User: The target is a transcription elongation factor: MPLAKVDSYPDASRRSEGSKILSESDRLRLEQYAHRRGTSPIQRSLLEELEATAVFVESADMPPDVITMNTVIECVSVGATDIHQWTLVYPDEADYESGRLSVLSPTGIALLGARCGQTVDCRAPSGALIRYAIKRIVFQPEHARMAD

The starting minibinder is: MSEKLMEELLEEIEEFYKIIFEPPQPEEVLERMIKKAKELMKALEGFPKLKKEAEKREIKAMLYYSGGKEVDPEEALKKAEKLVDKVIEEVESQ

Computed backbone of the complex, before any changes:
């Protein structure tokens, strides 16, 4: 299915939405998942929209406050007090009970590439809007200490 | 409504929400499931405690994604509609 052409203001849209930032390596691996038989049309559409609007950088240039694959974050749903610690992972590694959330989940797609201090919105099937405030990056692989 | 019945209904509601997010769901199948999600919430209007708990299960399902191979989309739709229709029928009989 061909994508609808982007909206009327791609550059202004990108700025006003606080464009998502993805590494080139994560983009390539996500593209593989987008084409897997088990990926739904809505997940593919969301990933295609993310790819169309995101800024791509090399891992070495990744800002330390961006949610990347395998990043551990603290989030709070707006209006609640419970802090969630989540690790954003690929689907094969998902384990809800341990806080390892699939990037292909609606929440995972919304979080990927967002920055600490932002809020992200997720729309539920019932039509409800769920908002998460990104409080802290606990661990980001791109800024983990590498070999000395 | 008894706490036992509420828990049983919530298990079915949670299963319905998980089916929505499990692949593969063609667009027209997903649209029908979303319509059922709206019908469910409307039917729960008269039961605020159950509705609040159902909303929590919806949110939980949005965090969960199995990624495994799934059954045929028409089978998934049939299962989803059966779950929702059963819950609505039970709620309306209360």
């Amino acid at each position: 299915m061909p994508l609808a052409k982007v909206d009327s203001y791609p550059d202004a849209s990108r700025r006003s939405e606080g464009s998502k930032i993805l590494s080139e390596s994560d983009r390539l691996r996500l593209e593989q998942y987008a084409h897997r038989r088990g990926t739904s049309p809505i997940q593919r559409s969301l990933l295609e929209e993310l790819e169309a609007t995101a800024v791509f950088v090399e891992s070495a240039d990744m800002p330390p406050d961006v949610i990347t694959m395998n990043t551990v974050i603290e989030c709070v749903s707006v209006g609640a007090t419970d802090i969630h610690q989540w690790t954003l992972v690929y689907p094969d590694e998902a384990d809800y009970e341990s806080g390892r959330l699939s990037v292909l989940s609606p929440t995972g797609i919304a979080l990927l590439g967002a920055r600490c201090g932002q809020t992200v919105d997720c729309r539920a099937p019932s039509g409800a809007l769920i908002r998460y405030a990104i409080k802290r990056i606990v661990f980001q692989p791109e800024h983990a200490r590498m070999a000395d | 409504m008894s706490e036992k019945l509420m828990e049983e209904l919530l298990e079915e509601i949670e299963e319905f929400y998980k089916i929505i997010f499990e692949p593969p769901q063609p667009e027209e199948v997903l649209e029908r499931m979303i319509k059922k999600a709206k019908e469910l919430m409307k039917a729960l209007e008269g039961f605020p405690k159950l509705k609040k708990e159902a909303e929590k299960r919806e949110i939980k399902a949005m965090l969960y994604y199995s990624g495994g191979k799934e059954v045929d989309p028409e089978e998934a739709l049939k299962k989803a509609e059966k779950l929702v229709d059963k819950v609505i029928e039970e709620v309306e009989s209360q």

All structures and outcomes here are computed predictions, with no binding measured.

What happens with methionine in place of the binder's Ile20, which rests against the target's Pro125 from the first helix?

Advisor: Predicted affinity is lower, so the starting design remains the running best. Methionine still reaches Pro125, but the neighbouring binder residue Phe21 loses the target's Pro106. The longer side chain may disturb the packing beside it.

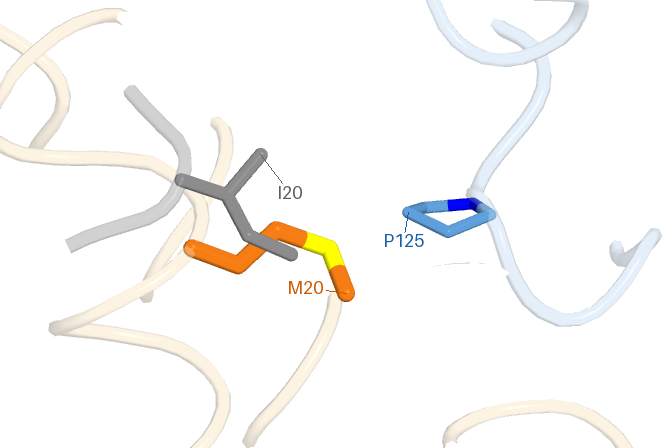
Methionine in place of binder Ile20 near target Pro125, with the old side chain gray, the new one orange and the target blue. Throughout, dashed lines are the polar contacts of just the one model drawn; the text goes by what most predictions agree on, which may be fewer bonds.

User: Binder Tyr65, in a loop, hydrogen-bonds to the target's Gln43 and Gly38 backbone and lies against Gln43, Leu104 and Ser105. What about phenylalanine in its place?

Advisor: The mutation is predicted to be harmless, but is not kept. The ring retains Leu104 and Ser105 while the hydrogen bonds disappear, suggesting that the hydroxyl adds little.

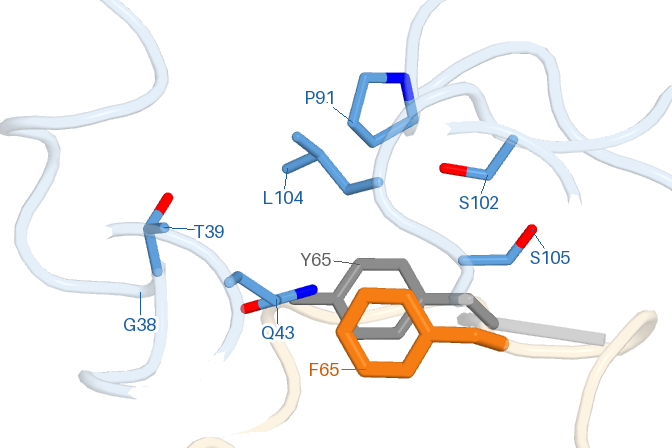
Phenylalanine in place of binder Tyr65, with target Gly38, Gln43, Leu104 and Ser105.

User: In the binder's third helix, Met62 sits among the target's Pro106, Cys122, Ala124 and Ile130. How does phenylalanine in its place fare?

Advisor: Predicted affinity is far lower, and the binder can no longer be placed reliably on the target. A rigid ring may not fit where flexible methionine does.

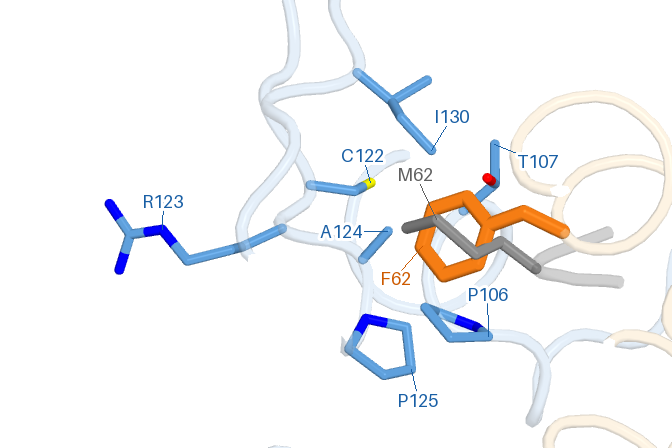
Phenylalanine in place of binder Met62, with target Pro106, Cys122, Ala124 and Ile130.

User: And alanine in place of the same Met62?

Advisor: This is predicted to be very harmful too, again with no dependable binding geometry. Alanine probably leaves the hydrophobic pocket unfilled, so both size and shape seem to matter. Met62 stays.

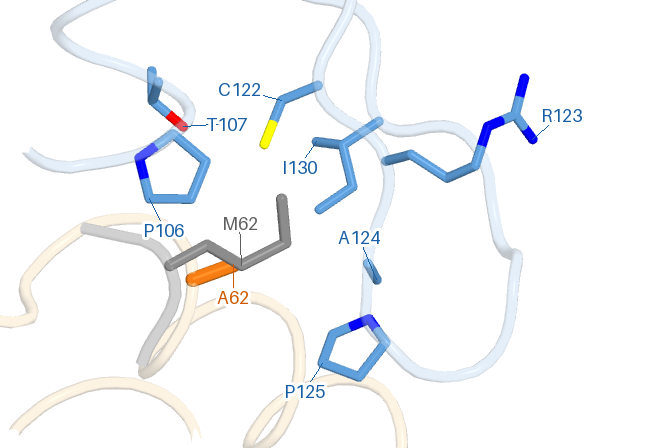
Alanine in place of binder Met62, with target Pro106, Cys122, Ala124 and Ile130.

User: What about glutamine in place of Ala37, which touches the target's Pro125 from the binder's second helix?

Advisor: The mutant has lower predicted affinity and is dropped. Glutamine meets the target's Ser126 instead of Pro125, and binder Lys38 loses its contact with that serine. A small side chain probably fits better so close to this target loop.

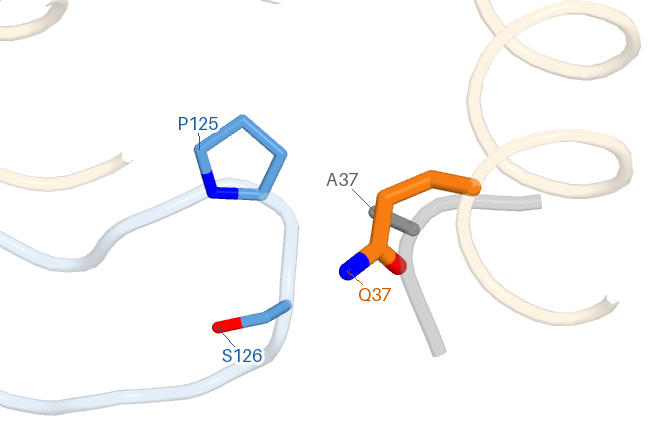
Glutamine in place of binder Ala37, with target Pro125 and Ser126.

User: Glu58, in the binder's third helix, lies along the target's Ala124, Pro125 and Ser126, hydrogen-bonding to the serine's side chain and backbone. What does threonine do in its place?

Advisor: It makes predicted affinity much lower, and no trustworthy complex emerges. Threonine is shorter and lacks the carboxylate, so it probably cannot reproduce those hydrogen bonds. Glu58 stays.

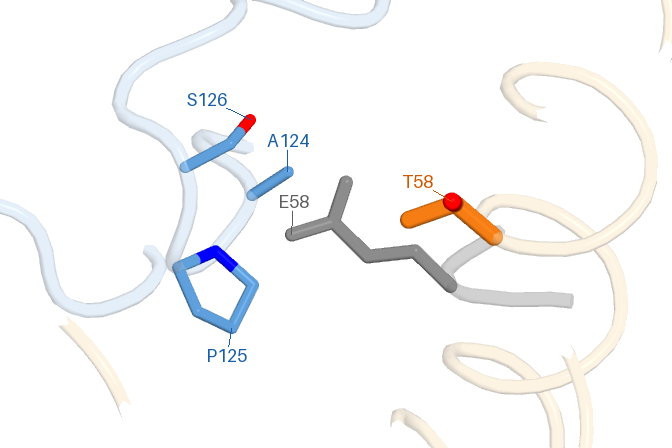
Threonine in place of binder Glu58, with target Ala124, Pro125 and Ser126.

User: Suppose the binder has aspartate in place of Pro26 and asparagine in place of Lys60. The loop proline grazes target Pro41, and the third-helix lysine leans on target Tyr96.

Advisor: Predicted affinity is about the same, and neither mutation is kept. Aspartate also only grazes Pro41, while asparagine makes no lasting contact. Binder Glu27 picks up target Pro41, but binder Glu58 and Met62 lose target Pro125 and Ile130, respectively. These shifts may be minor or may offset one another.

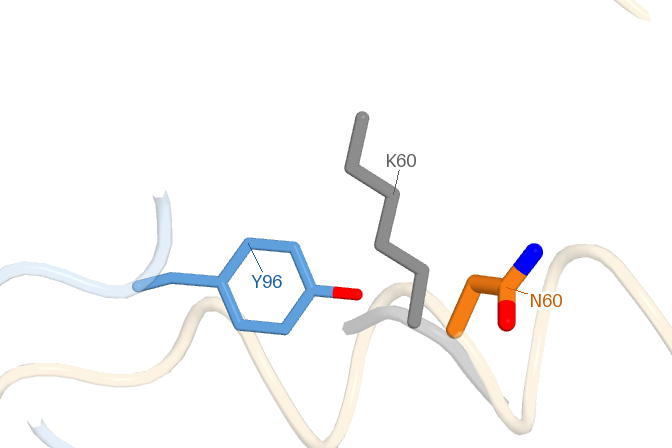
Asparagine in place of binder Lys60, with target Tyr96.

User: Tyr64, in the binder's third helix, also touches target Tyr96. What about methionine in its place?

Advisor: Predicted affinity is higher, and this mutant becomes the running best. Methionine touches the same Tyr96, so the contacts alone do not explain the gain. Its flexible chain may settle more closely against the ring.

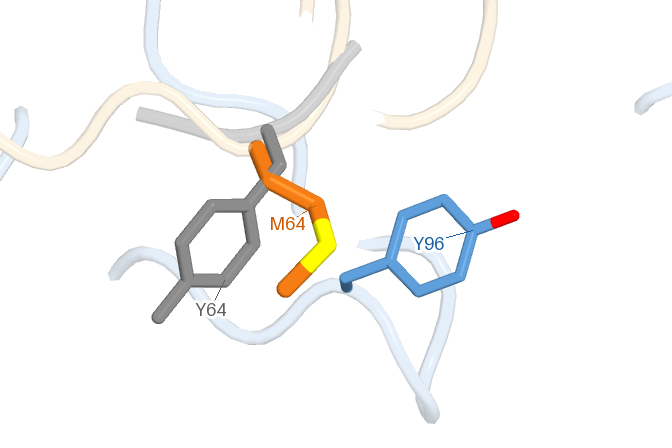
Methionine in place of binder Tyr64, with target Tyr96.

User: How about aspartate in place of Glu27, which sits in the binder's second helix without a consistent target contact?

Advisor: It is predicted to be harmless, leaving the running best unchanged. Aspartate now touches target Pro41, but a charged group probably gains little from a nonpolar ring.

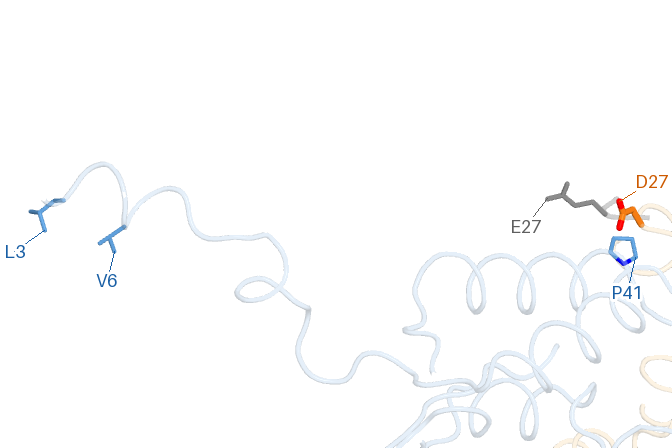
Aspartate in place of binder Glu27, with target Leu3, Val6 and Pro41.

User: In the same binder helix, Ile34 meets target Pro125. What happens with phenylalanine in its place?

Advisor: This mutation is predicted to be helpful and joins Met64 in the running best. Phenylalanine keeps the Pro125 contact, and aromatic rings often stack well on proline. Elsewhere, binder Pro24 reaches target Thr39, and the backbone of binder Met62 gains hydrogen bonds to target Ser105 and Thr107. In exchange, binder Tyr65 loses its hydrogen bond to target Gln43 and its contact with Leu104, and binder Glu70 loses a salt bridge to target Arg37. The benefit may therefore come partly from a reseating of the binder.

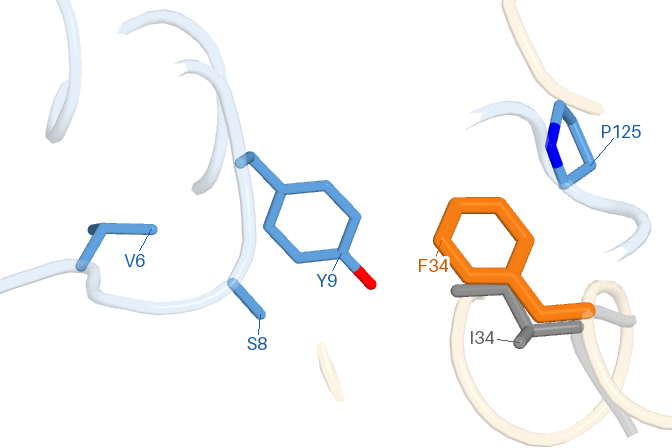
Phenylalanine in place of binder Ile34, with target Val6, Ser8, Tyr9 and Pro125.

User: What about tryptophan in place of that Phe34, together with tyrosine in place of binder Leu63? The third-helix leucine nestles among the target's Trp86, Tyr96, Leu101 and Thr107, and its backbone hydrogen-bonds to Ser102 and Ser105.

Advisor: Predicted affinity is far lower, so both are discarded. Tryptophan still meets target Pro125. Tyrosine keeps the leucine's packing partners and hydrogen-bonds to Tyr96, but the backbone bonds vanish. Binder Met62 also loses its bond to target Ser105, and binder Pro24 and Met64 lose target Thr39 and Ala94, respectively, although new contacts form with target Arg123 and Ser126. The extra bulk may push the third helix out of position, but neither mutation can be blamed alone.

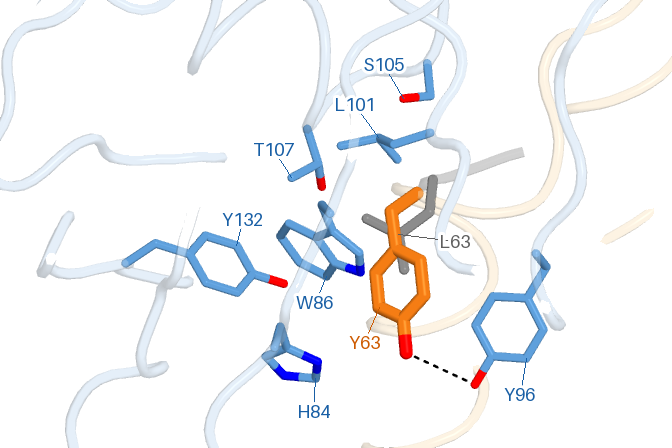
Tyrosine in place of binder Leu63, with target Trp86, Tyr96, Leu101 and Thr107.

User: And glutamate in place of Ile59, which contacts target Ile130 from the binder's third helix?

Advisor: Predicted affinity hardly changes, and Ile59 stays. Glutamate keeps the Ile130 contact and adds hydrogen bonds to target Ser77 and Tyr132. However, the binder's backbone loses bonds from Met62 to target Ser105 and from Leu63 to target Ser102 and Ser105, which may cancel the gain.

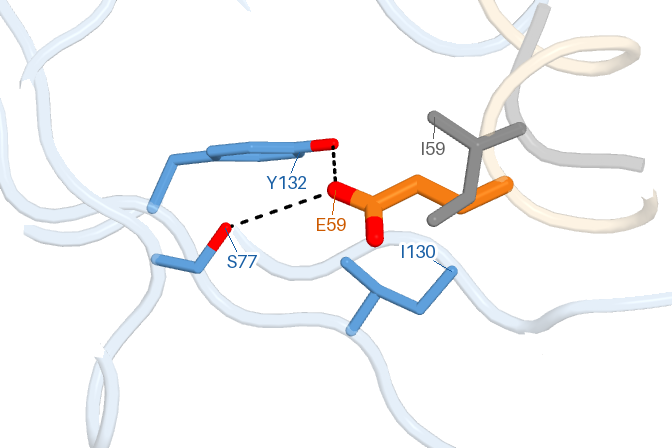
Glutamate in place of binder Ile59, with target Ser77, Ile130 and Tyr132.

User: Binder Glu58 still touches target Ala124 and Pro125 and hydrogen-bonds to Ser126. How does isoleucine fare in its place?

Advisor: It is predicted to be very harmful and is rejected. The binder's position becomes uncertain, as it does with threonine. Isoleucine's side chain cannot hydrogen-bond, which supports the idea that the link to Ser126 is an anchor.

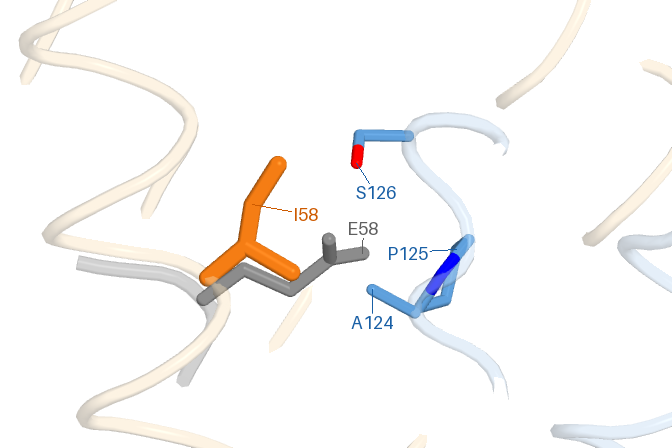
Isoleucine in place of binder Glu58, with target Ala124, Pro125 and Ser126.

User: Binder Met62 now lies against target Cys122, Ala124 and Pro125, with its backbone bonded to Ser105 and Thr107. What about arginine in its place?

Advisor: Predicted affinity is much lower, with no convincing docked arrangement, so methionine remains. Arginine is long and flexible too, but burying its charge in a largely nonpolar pocket is probably costly.

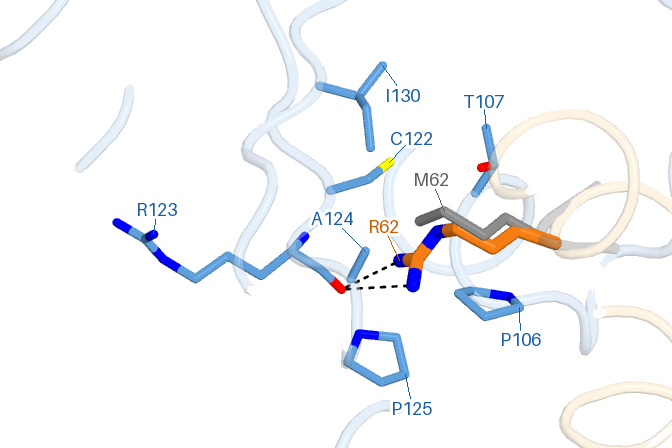
Arginine in place of binder Met62, with target Thr107, Cys122, Ala124 and Pro125.

User: Starting from those same contacts, what if the binder has both tyrosine in place of Glu58 and histidine in place of Met62?

Advisor: The pair is predicted to be very harmful and is not kept. There is no reliable complex from which to read contacts. The rings may spoil both the bonds to target Ser126 and the pocket fit, though their effects cannot be separated.

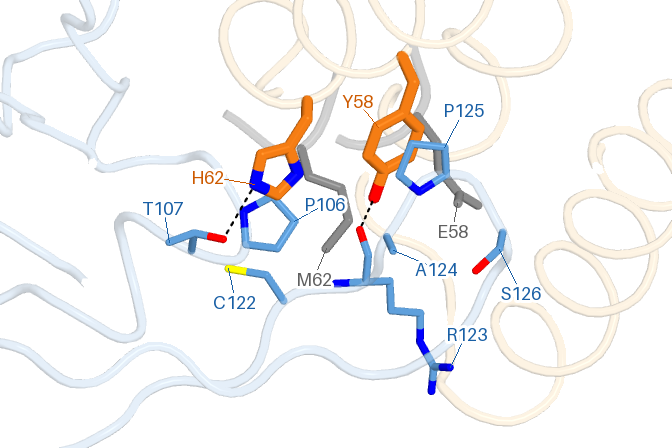
Tyrosine in place of binder Glu58 and histidine in place of binder Met62, with target Pro106, Cys122, Ala124 and Ser126.

User: Consider isoleucine in place of Gln25 and phenylalanine in place of Leu30. The binder's loop glutamine brushes target Ser40 and Pro41, and its second-helix leucine rests on target Ile42.

Advisor: This mutant's predicted affinity is lower, so the running best stands. Isoleucine only skims Pro41, while phenylalanine keeps Ile42 and adds target Leu3 and Tyr9. Binder Pro24 loses target Thr39, so a shifted loop may outweigh the added contacts. Either mutation could be responsible.

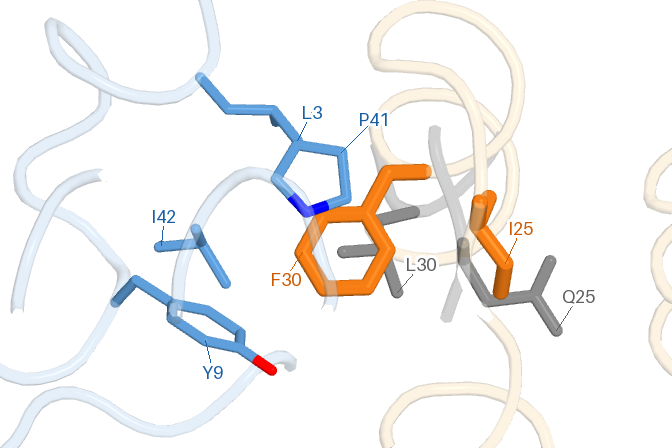
Isoleucine in place of binder Gln25 and phenylalanine in place of binder Leu30, with target Leu3, Tyr9, Pro41 and Ile42.

User: What about isoleucine in place of both Pro24 and Leu63 in the binder? The loop proline touches target Thr39 and Ser40, and the leucine sits among target Trp86, Tyr96, Leu101 and Thr107.

Advisor: Predicted affinity is higher, and both mutations enter the running best. Ile24 keeps the proline's partners and adds target Gly38. Ile63 preserves the leucine's packing and its backbone bonds to target Ser102 and Ser105, while binder Tyr17 gains target Pro125. Broader loop contact or a snugger pocket fit could explain the gain, but neither mutation is tested alone.

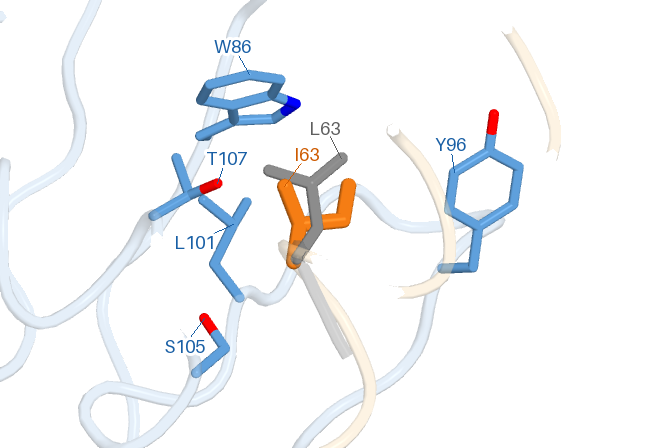
Isoleucine in place of binder Leu63, with target Trp86, Tyr96, Leu101, Ser105 and Thr107.

User: Which design is best overall?

Advisor: The one with isoleucine in place of Pro24, phenylalanine in place of Ile34, isoleucine in place of Leu63 and methionine in place of Tyr64. Its predicted affinity is far higher than the starting design's, and its interface is modelled with confidence.

Its sequence is: MSEKLMEELLEEIEEFYKIIFEPIQPEEVLERMFKKAKELMKALEGFPKLKKEAEKREIKAMIMYSGGKEVDPEEALKKAEKLVDKVIEEVESQ

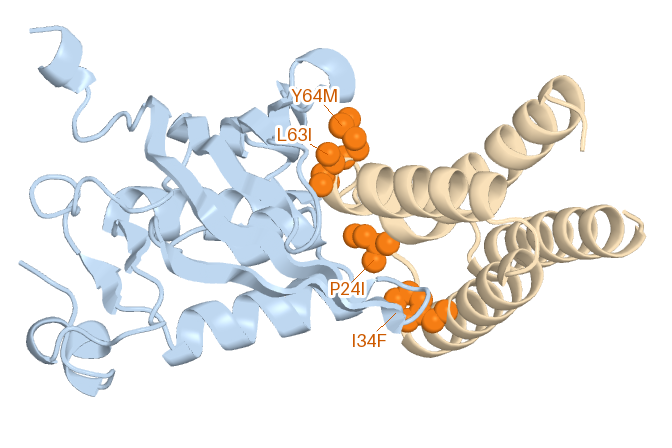
The whole final complex, with the target pale blue, the binder pale orange and the side chains that differ from the start as orange spheres.

User: What does this target want from a binder?

Advisor: The predictions favor an interface built on the binder's third helix. Glutamate at position 58 hydrogen-bonds to target Ser126, and methionine at 62 fills the pocket formed by target Pro106, Cys122, Ala124 and Ile130. Isoleucine or leucine at 63 fits among target Trp86, Tyr96 and Leu101, while methionine is preferred to tyrosine at 64, against target Tyr96. The backbone of this stretch bonds to target Ser102, Ser105 and Thr107.

Around target Pro125, they favor nonpolar binder residues of particular sizes: isoleucine at 20, phenylalanine at 34 and alanine at 37. Isoleucine at 24, along target Gly38 to Ser40, is supported only together with Ile63. Binder positions 26, 27, 59, 60 and 65 tolerate the mutations tried.

The predictions argue most strongly against replacing binder Glu58 or Met62, and against enlarging positions 34 and 63 together. They also disfavor longer side chains at 20 or 37, and isoleucine at 25 paired with phenylalanine at 30. Added contacts alone do not ensure higher predicted affinity, especially when existing ones are lost in exchange.